Engineer: The target is arrestin domain-containing protein 3 from an arachnid, possibly just one domain: MGKLRVFEIVFDNGKSVYNPSELVNGKCIVDLRGDMKMKTLRILMRGVAKVHWTESRSTGNRLGAYTEHYNAEIEYFLKRQVLFGSETGDGREVLTEGRHEFHFSFQLPSGGISTSFEGKYGSIRYWLKAEMEKPWTFNHKAKKHLL

The starting nanobody, numbered sequentially, is: QVQLQESGGGLVQAGGSLRLSCAASGSFSGINKMGWYRQAPGKEREFVAGINSGGSAGYADSVKGRFTISRDNAKNTVYLQMNSLKPEDTAVYYCAVELPDDDNNPYSTGDDNIYWGQGTQVTVSS

Predicted complex (target, then binder):
Amino acid sequence: MGKLRVFEIVFDNGKSVYNPSELVNGKCIVDLRGDMKMKTLRILMRGVAKVHWTESRSTGNRLGAYTEHYNAEIEYFLKRQVLFGSETGDGREVLTEGRHEFHFSFQLPSGGISTSFEGKYGSIRYWLKAEMEKPWTFNHKAKKHLL
Amino acid sequence: QVQLQESGGGLVQAGGSLRLSCAASGSFSGINKMGWYRQAPGKEREFVAGINSGGSAGYADSVKGRFTISRDNAKNTVYLQMNSLKPEDTAVYYCAVELPDDDNNPYSTGDDNIYWGQGTQVTVSS
């Protein structure tokens, strides 16, 4: 039983579908059973395209066919905000017991990004990650995808 | 998958010393944080000590000055040197490790990158 009761990301007005150039507004909710020391609470927004493909190959010398696997990855964007504390600090920040709401706003790029999808040969994914970085104890994380 | 194996527990008289070890094995590229927790009979598991990959360490107030955590990154092993032991230190001691989070996986959740050992008994007689 830890100090962390709630750690989640919610979008304003329950919106989960976004278009290029839009602002992604929301809040990170933290509810603590007691005071928590941390270095920083940060939130990132990331968009990544991945491709995975295979090739069947034969050497022509009775070795038979075999499958080679190939992967490629493109990061469309990575944006970051500090919600509490400092990324360069010494871990002396204390988030007090109770419920906290940390607002965030991320600007989506105006172009150069594709619609999200999951397919056989790849994916395009967009998501938020909130992370409590602690100086010597385990970090906490929360993630939420965008459509 | 990560497996953790604690060793070094046992029975010791008050004022004595023990050194716990915990080795991590399995398939992973590195370990972010390592730590020790303990659970006495009838009590909840509590933090004892933690150490990050750079060697910075923190301790519960009840053990500061008596216990020292260290790690050997080449062996993926964390240690707890326990000096000036008291009967109140009697507990099952658990090691735990945190792997780096998969930054490319939007579906990995909460504590899925944290692994726990099965524990080793430490008994301090008066």

Analyst: Every structure and outcome here is computed from predicted complexes, not measured.

Engineer: The first trial swaps binder G to D at position 50 in CDR2 and E to D at position 98 in CDR3. G50 grazes target W136; E98 rests against target F138 and N139, hydrogen-bonding to the latter's backbone. Would this variant bind less well?

Analyst: Yes, far less well by prediction. No reliable pose emerges, so contacts can't explain why.

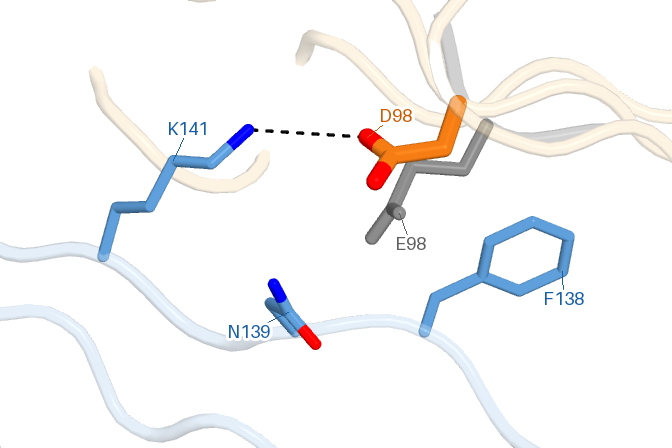
E to D at position 98 (old side chain gray, new orange), with target F138, N139 and K141 (blue). Here and below, any dashes link polar atoms that lie close in one sampled model; the text counts only contacts that most of the models share.

Engineer: I'm tempted to drop A to V at position 96 with P to D at position 106, both in CDR3. A96 contacts target F138, and P106 target R125 and W127. Would I miss a better binder?

Analyst: No, predicted binding declines steeply. V96 still meets F138 and D106 gains a salt bridge to R125, but binder D101 and D102 lose bonds to target K143. Proline's rigidity may help shape this loop.

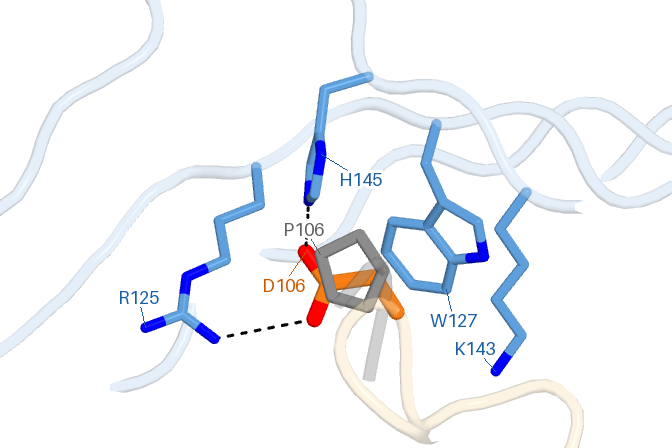
P to D at position 106, with target R125, W127, K143 and H145.

Engineer: Take G to K at position 50, beside target W136, and D to V at position 102, whose backbone bonds to target K143. Should we expect improvement?

Analyst: No, expect a large decline, again without a dependable pose. Position 50 may lack room for either charged replacement, though neither is tried alone.

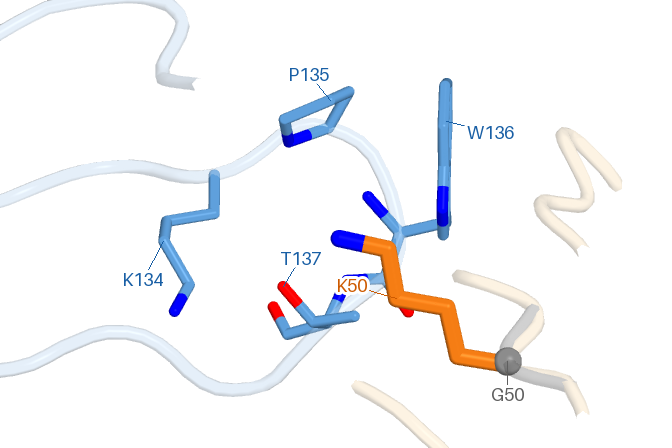
G to K at position 50, overlaid on the earlier pose, with target K134, P135, W136 and T137.

Engineer: CDR2's G58 skims target W136, and N105's backbone bonds to target K143. With G to E at position 58 and N to S at position 105, would binding strengthen?

Analyst: No, it is predicted to weaken greatly. S105 keeps the bond. E58 settles against W136 while CDR1's K33 loses that contact, so the glutamate may disturb packing around the ring.

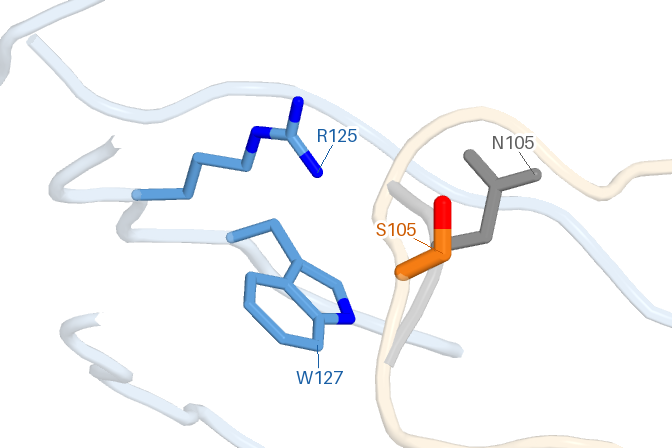
N to S at position 105, with target R125 and W127.

Engineer: S108 hydrogen-bonds to target K143, and I114 leans on target F138. True or false: S to Y at position 108 with I to Y at position 114 would outperform the parent sequence.

Analyst: False, it is predicted to underperform. Y114 adds a bond to target N139's backbone, but Y108 hardly reaches K143, and binder D103 and N104 lose bonds to target R46, K50 and E73. The added bulk may displace CDR3.

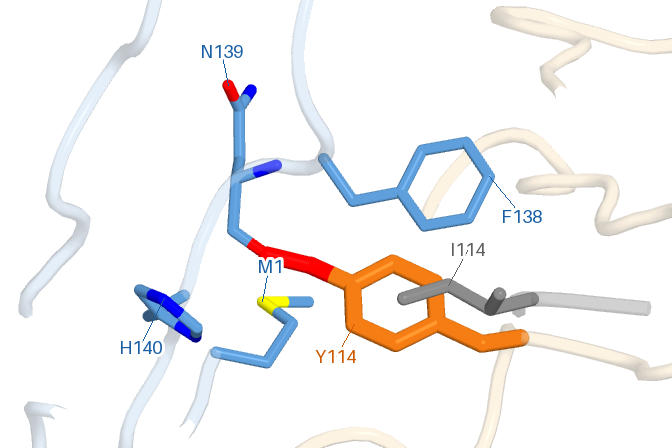
I to Y at position 114, with target M1, F138, N139 and H140.

Engineer: N52 bonds to target P135's backbone, and T109 brushes target K141. Does N to S at position 52 with T to S at position 109 enhance affinity?

Analyst: No, predicted affinity is comparable. S52 loses its bond while S109's backbone gains one to K141, perhaps an even trade.

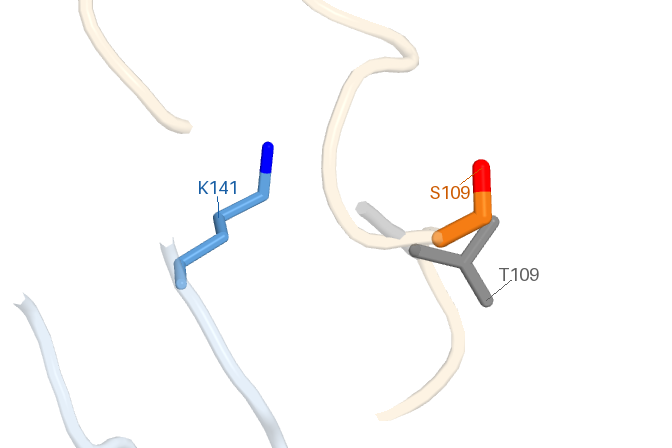
T to S at position 109, with target K141.

Engineer: Now E to Q at position 98, against target F138 and N139, and N to D at position 104. N104 bonds to target R46, E73 and K50. Would this bind less well?

Analyst: No, predicted binding is better, and both swaps enter the parent sequence. Q98 preserves the glutamate's contacts. D104 forms salt bridges with R46 and K50, which may outweigh repulsion from nearby E73, though either swap could be responsible.

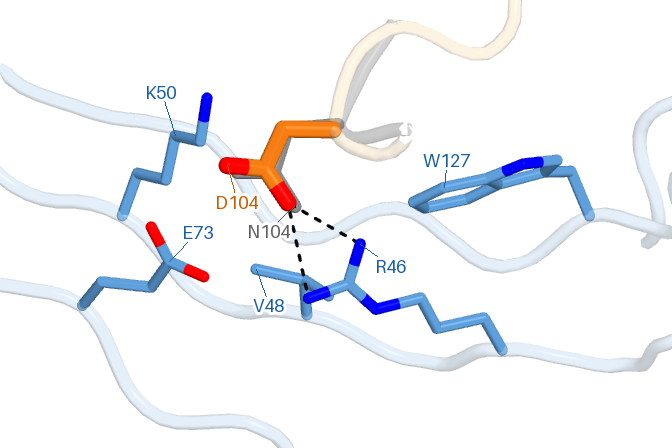
N to D at position 104, with target R46, V48, K50, E73 and W127.

Engineer: I'm inclined to skip P to D at position 106 with N to F at position 113. P106 now lies against target R125, W127 and H145; N113 grazes target K141. Would I miss a better binder?

Analyst: No, modelled binding falls sharply. F113 adds little. D106 again pairs with R125, but backbone bonds from binder D102, D103 and S108 disappear. The repeat suggests loop shape matters more than that charge pair.

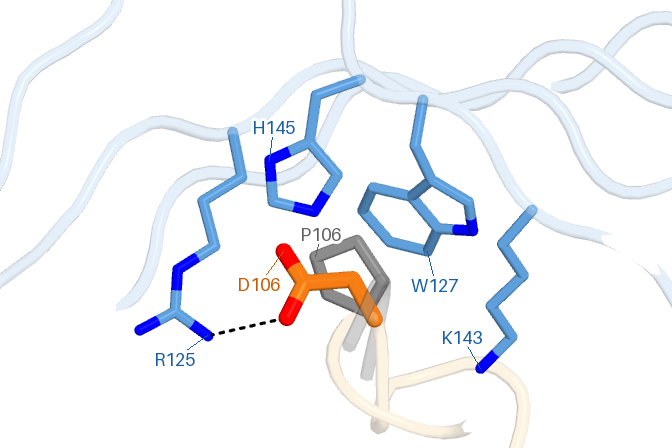
P to D at position 106, with target R125, W127, K143 and H145.

Engineer: Consider N to T at position 32 in CDR1 and I to A at position 114. N32 skims target N139; I114 contacts target F138. Should we expect improvement?

Analyst: No, expect a decline. T32 makes no lasting contact. A114 still meets F138, but binder framework Y37 no longer does, suggesting a looser hydrophobic pocket.

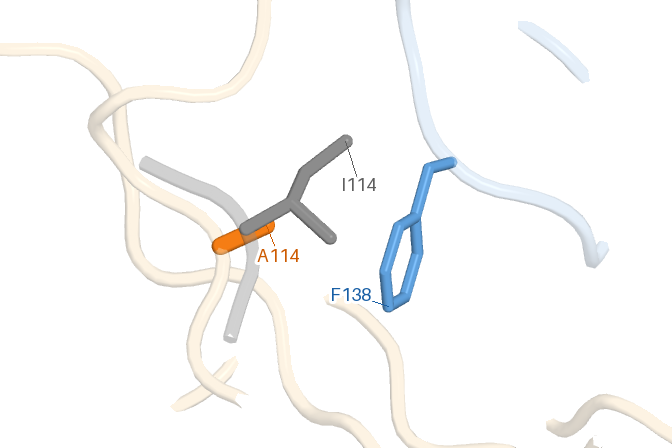
I to A at position 114, with target F138.

Engineer: K33 lies along target W136, T137 and F138, bonding to N139 and the backbones of K134 and T137. V97 brushes F138. With K to S at position 33 and V to N at position 97, would binding strengthen?

Analyst: No, it is predicted to weaken greatly. Both new residues only graze the target. Serine is probably too short to span this target loop.

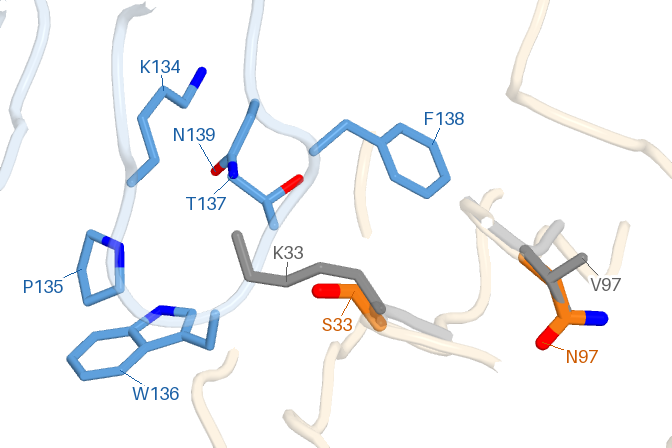
K to S at position 33 and V to N at position 97, with target K134 through N139.

Engineer: A57's backbone bonds to target W136; S108 holds target K143 by backbone and side chain. True or false: A to T at position 57 with S to E at position 108 would outperform the parent sequence.

Analyst: False, the prediction is worse. T57 loses its bond, and E108 keeps only the backbone one. An acid near a lysine need not form a salt bridge; serine's small hydroxyl may fit better.

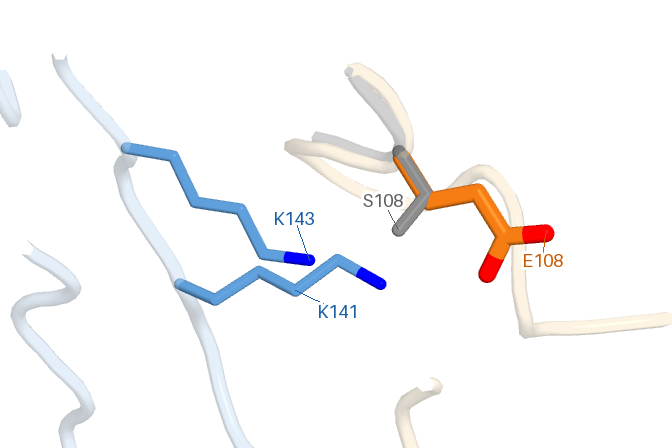
S to E at position 108, with target K141 and K143.

Engineer: Next is D to Y at position 104 with Y to D at position 107. D104 pairs with target R46 and K50. Y107 rests on target R125 and H145, bonding to H145 and E118. Is affinity enhanced?

Analyst: Yes, by prediction, and both join the parent sequence. Y104 covers target R46, V48 and E73, bonds to E75, and holds K50 through its backbone. D107 retains only the H145 bond. Broader packing and relief of repulsion from E73 plausibly repay the lost salt bridges, though neither swap is isolated.

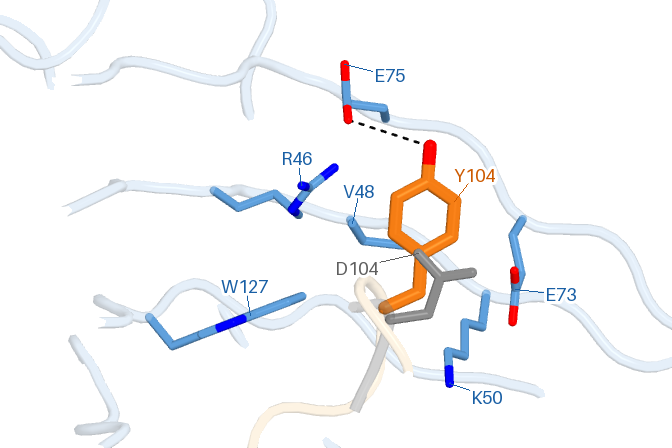
D to Y at position 104, with target R46, V48, K50, E73, E75 and W127.

Engineer: N105's backbone bonds to target K143, and G110 skims target K141. Would N to L at position 105 with G to E at position 110 bind less well?

Analyst: Yes, the model says so. L105 keeps its bond and E110 gains one to target H140, but binder Y104 loses its bonds to target K50 and E75. Either swap might reshape the loop.

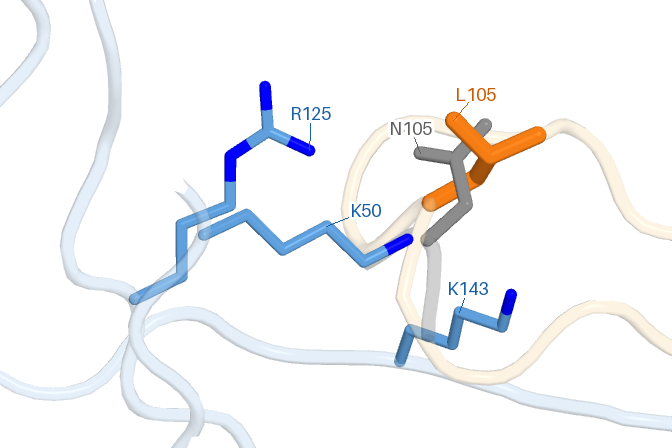
N to L at position 105, with target K50, R125 and K143.

Engineer: I'm tempted to drop Y to D at position 104 with T to G at position 109. Y104 spans target R46, V48 and E73; T109 now contacts target K143 and bonds to its backbone. Would I miss a better binder?

Analyst: No, predicted binding declines. D104 regains the R46 salt bridge but again sits near acidic E73. G109 lets go of K143, and binder S108 loses its backbone bonds. Both swaps could contribute.

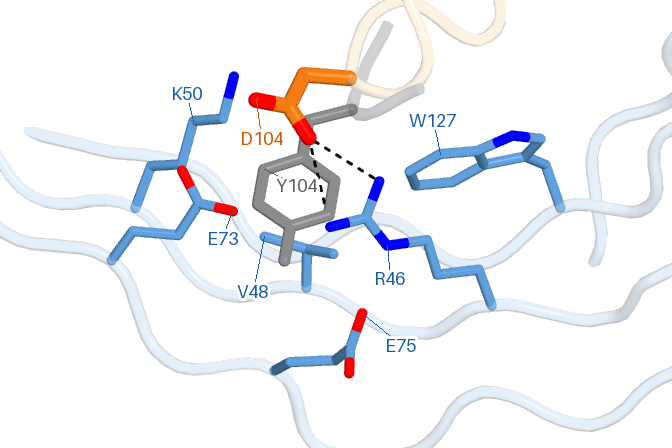
Y to D at position 104, with target R46, V48, K50, E73, E75 and W127.

Engineer: N52 bonds to target P135's backbone, and D101 forms salt bridges with target K129, K141 and K143. With N to L at position 52 and D to H at position 101, should we expect improvement?

Analyst: No, expect a large decline. L52 moves against target W136, and H101 holds only K141. Losing the negative charge amid three lysines is the likelier cause, since an earlier variant tolerates losing N52's bond.

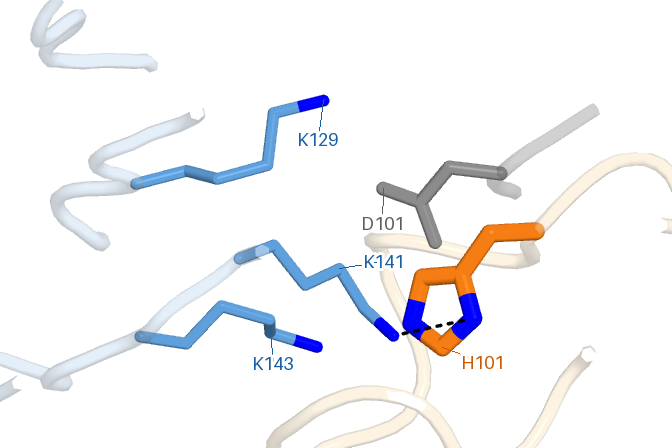
D to H at position 101, with target K129, K141 and K143.

Engineer: Take K to L at position 33, along the target's K134 to N139 loop, and N to Y at position 113, which grazes target K141. Would binding strengthen?

Analyst: No, it is predicted to weaken greatly. Y113 makes no steady contact. L33 preserves the packing but none of the hydrogen bonds, so, as with serine, the missing amino group probably matters.

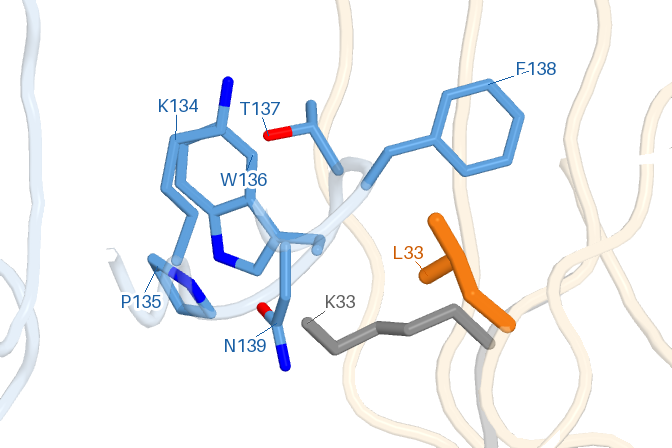
K to L at position 33, with target K134 through N139.

Engineer: Which design comes out best?

Analyst: The one carrying Q98, Y104 and D107, predicted to bind far better than the start, with a confidently modelled interface: QVQLQESGGGLVQAGGSLRLSCAASGSFSGINKMGWYRQAPGKEREFVAGINSGGSAGYADSVKGRFTISRDNAKNTVYLQMNSLKPEDTAVYYCAVQLPDDDYNPDSTGDDNIYWGQGTQVTVSS

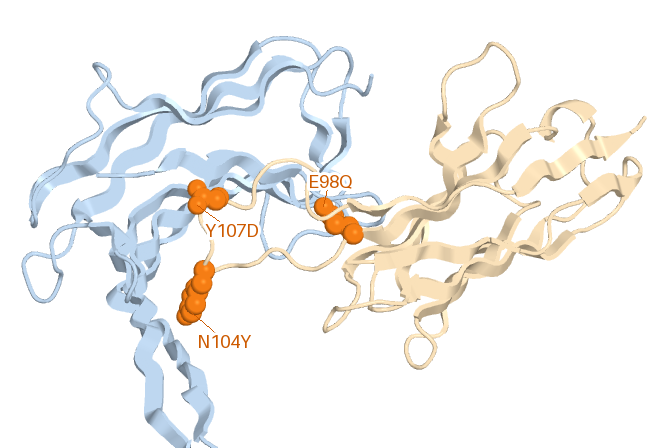
The final complex, target pale blue and binder pale orange, with side chains that differ from the start as orange spheres.

Engineer: What does this target want from a binder?

Analyst: With every swap paired, individual preferences are inferences. Along the target's K134 to N139 loop, the predictions favor a long hydrogen-bond donor, binder K33, and snug packing around target F138 from binder Y37, A96, Q98 and I114. They favor an acid at binder position 101 among the target lysines, and tyrosine at 104 across the mixed charges of target R46, K50, E73 and E75. Binder P106 suits target R125 and W127, while small polar S108 and T109 suit target K143.

They disfavor charged replacements for binder G50 or G58, large residues at 108, aromatics at 113, and gaining a salt bridge at the expense of CDR3's backbone hydrogen bonds.